# Designing a minibinder against a DUF3368 domain-containing protein

Target, a DUF3368 domain-containing protein: MTIFAIDTCSLIALYYSGYLGIINKNADIVITKKIISELEDISAFTDDDGRAAEDVLRLLSGITIIETMPQSSGEEELIEVARQNKCDFIVSDDIRAIPKFKTVNSAIIFSSHLLYYMYRTGIISKEEGLVALEKMRIKRSWKENVIYIAGIQLFKSYELL

Starting binder: HKLSEFDREIQEEIKVHYFKSLPFLEKKLKKYIAKNGGDDDDDDEIDELKEQIKILLEYLKKI

Backbone model:
Amino acid sequence: MTIFAIDTCSLIALYYSGYLGIINKNADIVITKKIISELEDISAFTDDDGRAAEDVLRLLSGITIIETMPQSSGEEELIEVARQNKCDFIVSDDIRAIPKFKTVNSAIIFSSHLLYYMYRTGIISKEEGLVALEKMRIKRSWKENVIYIAGIQLFKSYELL
Amino acid sequence: HKLSEFDREIQEEIKVHYFKSLPFLEKKLKKYIAKNGGDDDDDDEIDELKEQIKILLEYLKKI
Repeated sequence: MTIFAIDTCSLIALYYSGYLGIINKNADIVITKKIISELEDISAFTDDDGRAAEDVLRLLSGITIIETMPQSSGEEELIEVARQNKCDFIVSDDIRAIPKFKTVNSAIIFSSHLLYYMYRTGIISKEEGLVALEKMRIKRSWKENVIYIAGIQLFKSYELL
Repeated sequence: HKLSEFDREIQEEIKVHYFKSLPFLEKKLKKYIAKNGGDDDDDDEIDELKEQIKILLEYLKKI
């Protein structure tokens, strides 16, 4: 199965899409100790993101945690996971992270691209993917957001021709 | 552990789509600036979107 190393914010976004559980059944999700710690910190709050982080931790209990050398951030741990060839894709919605992955072979994609992957594998329909993107947009309060726009454009362009 | 042929196809579709999406994103940015005047209002959001587009353009030049 394809291995996705997913950062904290992308996990929460995919939870809001309603498809994190289905993704976990149909692909291998890997994370790091720093990402677990980040989810635990978020889960201490009583807002929507806190409840989402708590549910993510519960939903992903028992998944593979990749050990890395000590790093200052979850993002740097994901770079090391990729350097060790322990994932096929890095999933991150932080566009500022993209240049940092230029030295590794793993492809960096957005959370919206992972939904597109699920559509292309036949796990979700196009309509389900578009609804999932809209749920993410609403829950994340995105206005002009590259993650949403890139996803919408990709879903709409595939069926042409 | 190697990227499958299918996974390579999806990666290529995403890369090609980055090229197709950038003119659309630039167009939306220009419309957003025109609607909001361009002085103080929403300058942080406009600056962030400009930076995101710049980063994507630089990434695409390397692939």

Every structure and effect described here comes from a computed prediction of the interface, not from measurement.

## The first helix and its surroundings

Trial 1. The starting binder is the first template, the design that each variant is built from and compared with. Its I10 rests against target Y117 and R120, while its E13 hydrogen-bonds to target Y116 and forms a salt bridge with R120. What does I10->L/E13->D do?

Result: The pair is predicted to be tolerated, and the template stays unchanged. L10 and D13 keep the same partners, probably because one position remains hydrophobic and the other acidic.

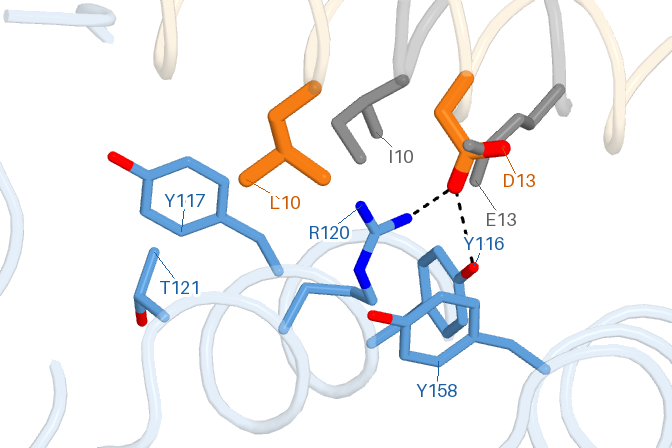
I10->L/E13->D beside target Y116, Y117 and R120, with old side chains gray, new ones orange and target residues blue. The close-ups each come from a single predicted structure, whose polar contacts are dashed; some don't hold up in repeat predictions, and the text doesn't count them.

Trial 2. Binder I14 touches target H113, and binder L25 lies against target V146 and I149. How does I14->E/L25->Q fare?

Result: It is predicted to be damaging. The variant cannot be placed reliably on the target, so its contacts are unknown. Both mutations put polar groups where hydrocarbon meets the target, and the cost of shedding their water may be responsible.

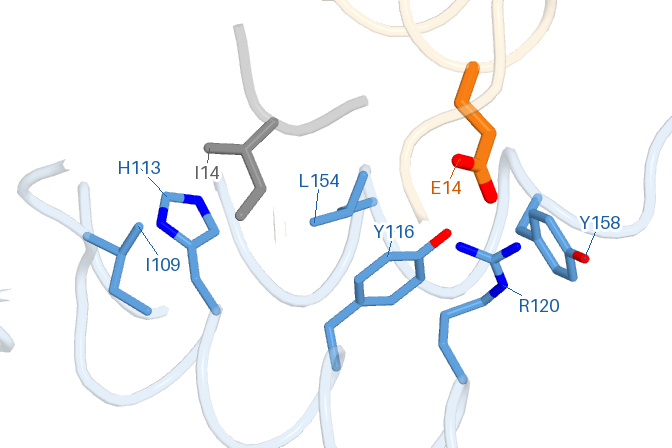
I14->E, overlaid on the template's pose, near target I109, H113 and L154.

Trial 3. Binder D7 hydrogen-bonds to target T2 and Y117 and touches F89. Binder K62, on the second helix, only grazes target K102. What follows from D7->T/K62->L?

Result: The combination is predicted to be harmful, and no dependable bound arrangement emerges. Threonine may be unable to reproduce the carboxylate's hydrogen bonds, although an effect of L62 cannot be excluded.

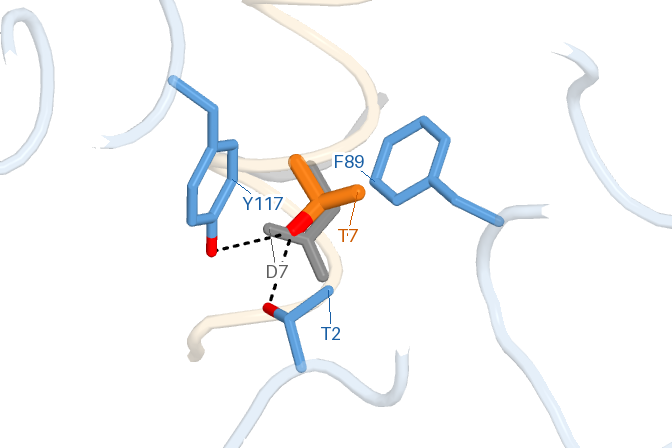
D7->T beside target T2, F89 and Y117.

Trial 4. Binder I14 sits against target H113, whereas D41, in a binder loop, has no lasting contact with the target. What happens with I14->V/D41->K?

Result: This variant is predicted to be advantageous and becomes the template. V14 touches target I109 as well as H113, and binder Y18 and Q52 gain hydrogen bonds to the backbone of target I108 and V146, respectively. The smaller valine may let the helix settle closer. K41 finds no stable partner, but it alters the binder's charge, so the credit cannot be assigned.

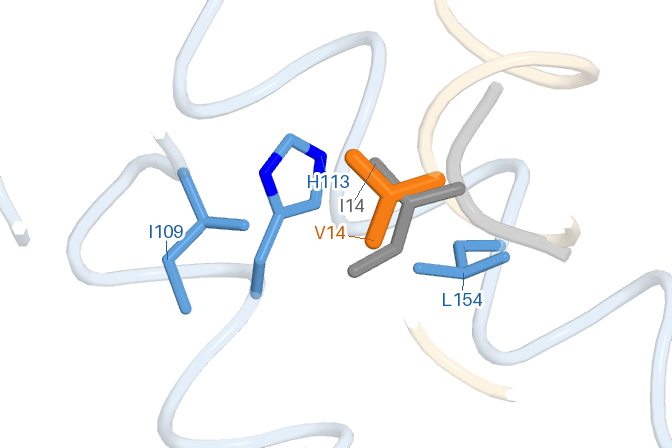
I14->V beside target I109, H113 and L154.

Trial 5. Binder Y18 lies against target F110 and H113 while hydrogen-bonding to the backbone of I108. What is the effect of Y18->E alone?

Result: The mutation is predicted to be severely damaging, leaving the binder's placement uncertain. Glutamate has neither a ring to pack with nor a hydroxyl to donate a hydrogen bond, so it probably fails at both of tyrosine's jobs.

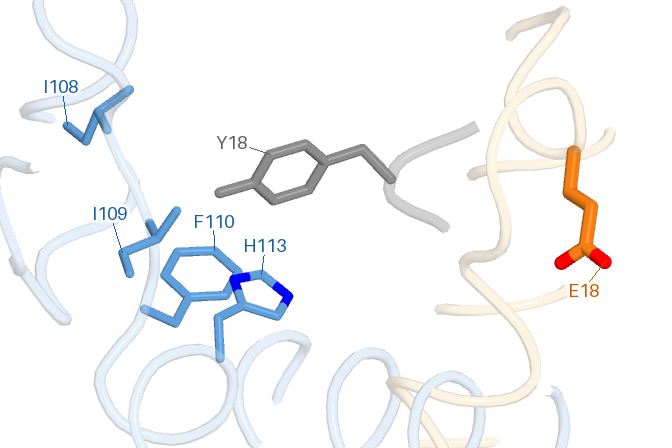
Y18->E, overlaid on the template's pose, near target I108, F110 and H113.

Trial 6. In this template, H1 at the binder's tip has no consistent target partner, and binder K20 just brushes target Q153. Does H1->L/K20->Y make a difference?

Result: The pair is predicted to be harmful, with no trustworthy model of the complex. The sparse contacts of the old residues do not explain the loss.

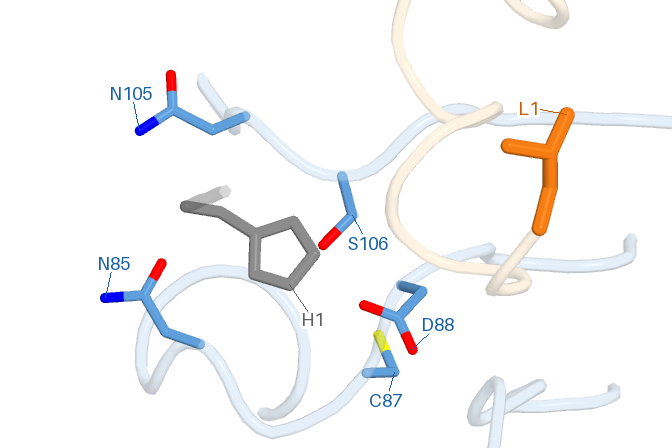
H1->L, overlaid on the template's pose, near target N85, D88 and N105.

Trial 7. Besides bonding to target T2 and Y117, binder D7 touches the target's aromatic F89 and sits near its like-charged D88. What comes of D7->F?

Result: Phenylalanine here is predicted to be very harmful, and its contacts cannot be modelled reliably. Lost hydrogen bonds or added bulk likely outweigh any relief of charge repulsion. Together with trial 3, this suggests a site suited to aspartate's compact carboxylate.

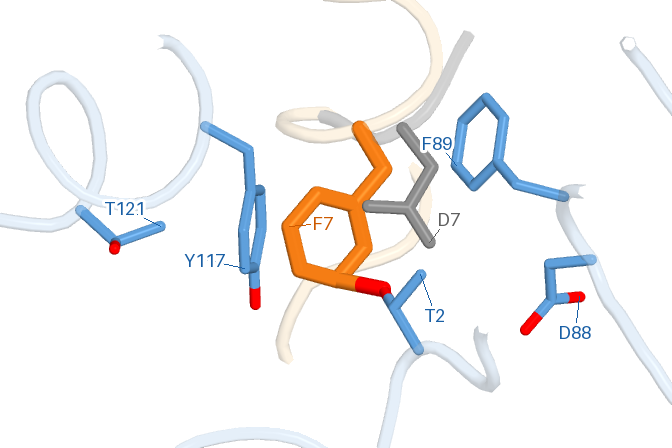
D7->F beside target T2, D88, F89 and Y117.

## The target patches around F89 and R96

Trial 8. Binder I10 contacts target Y117 and R120. Binder H17 lies against target Q153, L154 and S157, hydrogen-bonding to S157. How does the design respond to I10->F/H17->S?

Result: The pair is predicted to be highly advantageous, and both mutations enter the template. F10 reaches target F89, I109, H113, Y116 and Y117, while S17 hydrogen-bonds to target H113 and touches A150 and L154. The ring may fill a largely aromatic hollow, and the small serine may fit where histidine is crowded. This trial cannot separate those effects.

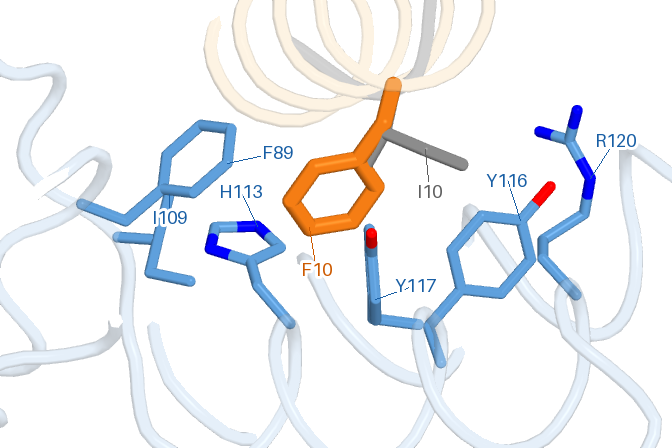
I10->F beside target F89, I109, H113, Y116 and Y117.

Trial 9. Binder F10 now spans that hollow, and binder Y59, on the second helix, touches target I98. What does F10->I/Y59->F do?

Result: These mutations are predicted to be harmless but bring no gain, so the template stands. I10 contacts target Y116, Y117 and R120, and F59 contacts target I98 and K102. The ring at position 10 thus seems dispensable, which hints that S17 matters in trial 8, unless F59 compensates here.

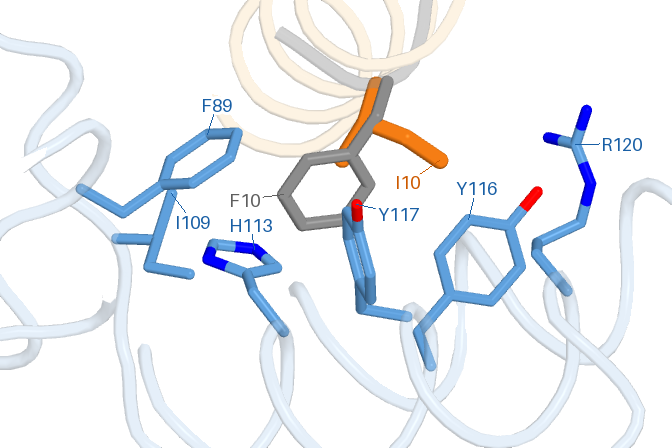
F10->I beside target F89, Y116, Y117 and R120.

Trial 10. On the binder's second helix, E51 makes only glancing contact with target R96. What about E51->F?

Result: The swap is predicted to be tolerated and is not carried forward. F51 lies against R96, as aromatic rings often do with arginine, but binder I55 loses touch with R96 and binder L56 with target I95. The gains and losses may simply cancel.

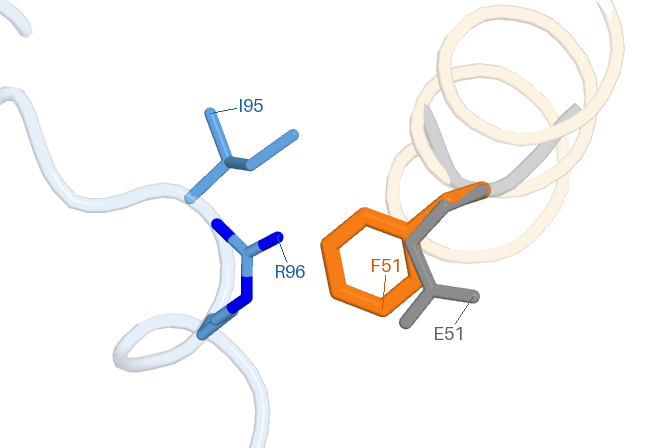
E51->F beside target I95 and R96.

Trial 11. Back on the first helix, binder Q11 rests on target A107. How does Q11->F turn out?

Result: It is predicted to be helpful, and F11 joins the template. The ring keeps the contact with A107 and also reaches target F89 and I109. As the only mutation, it earns the credit, probably because phenylalanine covers this nonpolar patch better than a polar amide can.

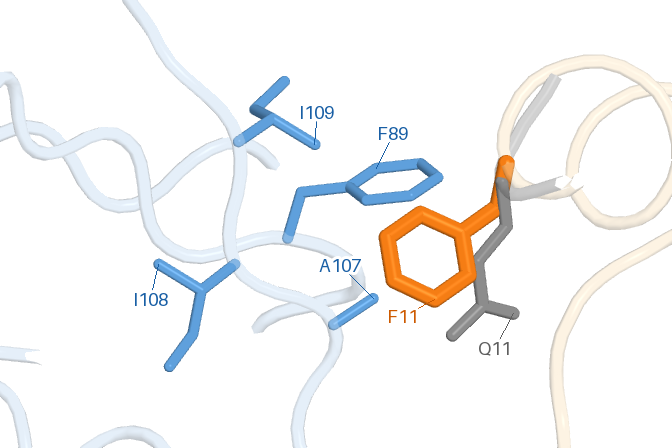
Q11->F beside target F89, A107 and I109.

## Along the first helix

Trial 12. Binder K2, in the opening loop, hardly reaches target D88, while binder V14 nestles against target I109 and H113. What happens with K2->R/V14->P?

Result: The variant is predicted to be strongly damaging. R2 has no persistent partner and P14 still touches I109 and H113, so these contacts reveal little. The likelier culprit is proline, which lacks the backbone amide hydrogen that a helix relies on and may distort this one.

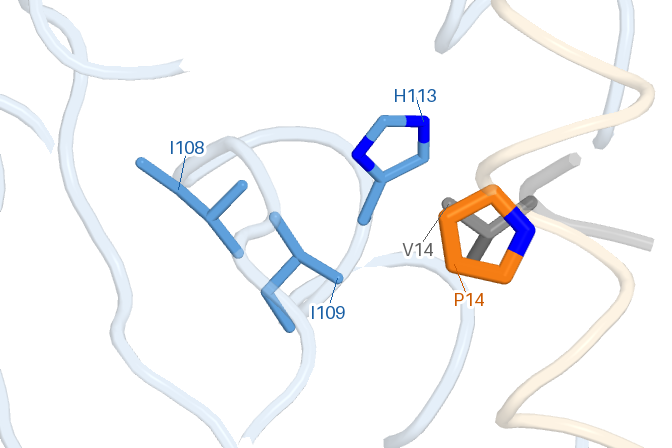
V14->P beside target I108, I109 and H113.

Trial 13. Binder F10 sits among target F89, I109, H113, Y116 and Y117, and binder L25 touches target V146. Where does F10->L/L25->M lead?

Result: The pair is predicted to be tolerated, leaving the template as it is. L10 meets target Y116, Y117 and R120, and M25 stays on V146. Both sites appear to accept hydrophobic side chains of differing shape. Binder D7 also loses its hydrogen bond to Y117, suggesting that this bond alone is not essential.

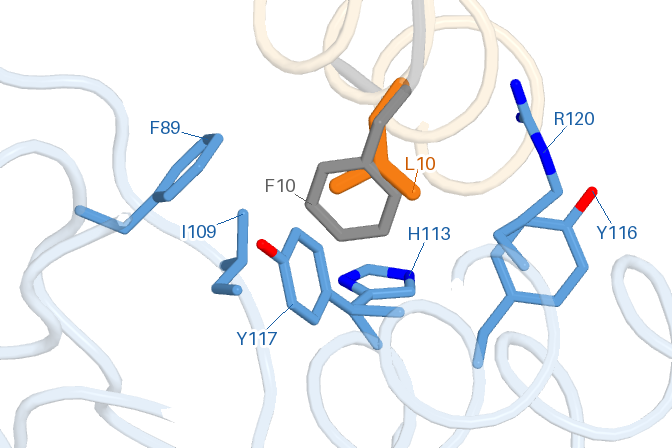
F10->L beside target F89, Y116, Y117 and R120.

## The charged rim and the second helix

Trial 14. Binder K20 makes a backbone hydrogen bond with target Q153. Does K20->R change the outcome?

Result: Arginine is predicted to be harmless, with no benefit, and the template keeps lysine. The same bond persists, as expected when the main chain makes the contact and the side chain keeps its charge.

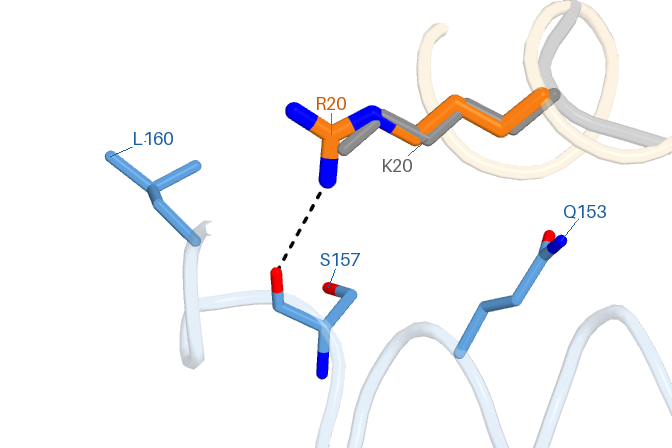
K20->R beside target Q153, S157 and L160.

Trial 15. Binder K28 touches target E144 and hydrogen-bonds to its backbone. Binder I55, on the second helix, lies across target I95, R96, I98 and P99. What is the effect of K28->R/I55->N?

Result: Together they are predicted to be tolerated, and neither is kept. R28 forms a salt bridge with E144, which also gains a hydrogen bond from binder Y32 but loses its bridge to binder K31. N55 retains only I95 and P99. Gains around E144 may offset the thinner packing, or position 55 may simply be forgiving.

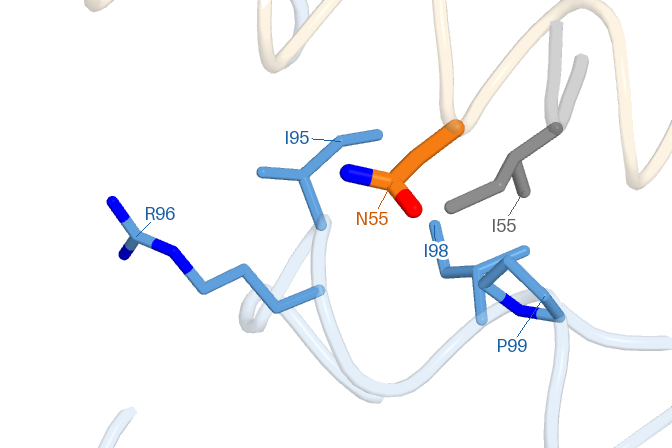
I55->N beside target I95, R96, I98 and P99.

Trial 16. Binder K2 skims target D88, and binder E13 has a hydrogen bond to target Y116 and a salt bridge to R120. How does K2->I/E13->L fare?

Result: This pair is predicted to be harmless and does not replace the template. I2 remains marginal to D88, while L13 leans on Y116 and R120 without polar bonds. Nonpolar contact may substitute for them, since salt bridges open to water often contribute little.

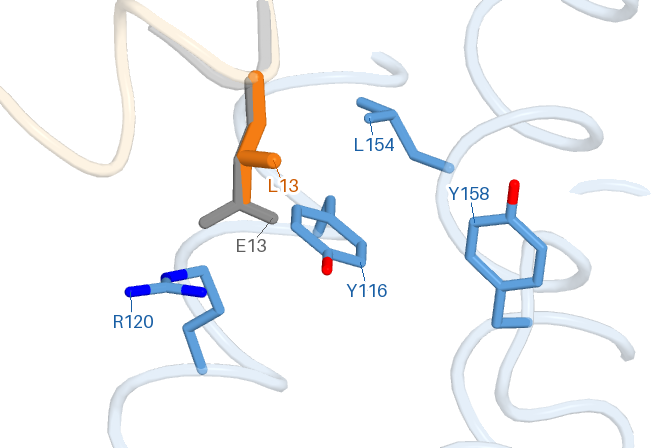
E13->L beside target Y116, R120, L154 and Y158.

## What this target wants from a binder

The best design is the template from trial 11. It carries I10->F/Q11->F/I14->V/H17->S/D41->K, a set predicted to be highly advantageous relative to the start.

Final binder: HKLSEFDREFFEEVKVSYFKSLPFLEKKLKKYIAKNGGDDKDDDEIDELKEQIKILLEYLKKI

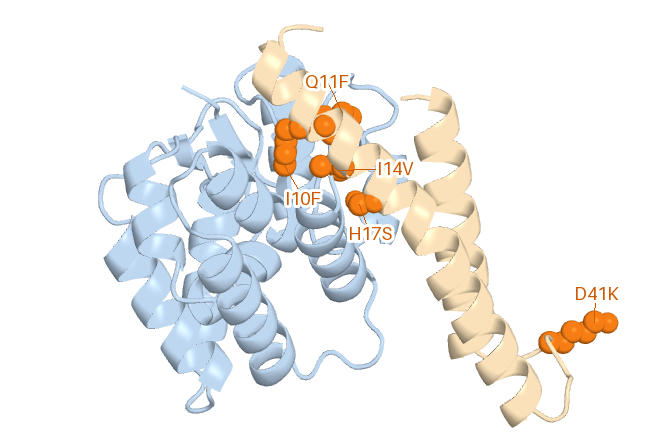
The final complex, with the target pale blue, the binder pale orange and side chains that differ from the start as orange spheres.

The predictions favor a first helix that lays a hydrophobic face over target F89, A107, I109 and H113. Single mutations give the clearest guidance: aspartate at binder position 7 facing target T2 and Y117, phenylalanine at 11 over the nonpolar patch, and tyrosine at 18 against target F110 and the I108 backbone. A compact valine at 14 and a small, hydrogen-bonding serine at 17 also appear favored, although neither is tested alone.

Elsewhere the predictions are more permissive. Binder position 10 accepts phenylalanine, isoleucine or leucine, and 25 accepts leucine or methionine. The substitutions tried at 13, at 28 and at second-helix positions 51, 55 and 59 make little net difference.

The predictions argue most directly against a bulky ring at binder position 7 and an acid at 18. Paired mutations also counsel against threonine at 7, proline at 14, polar replacements at 14 and 25 together, and leucine at 1 combined with tyrosine at 20.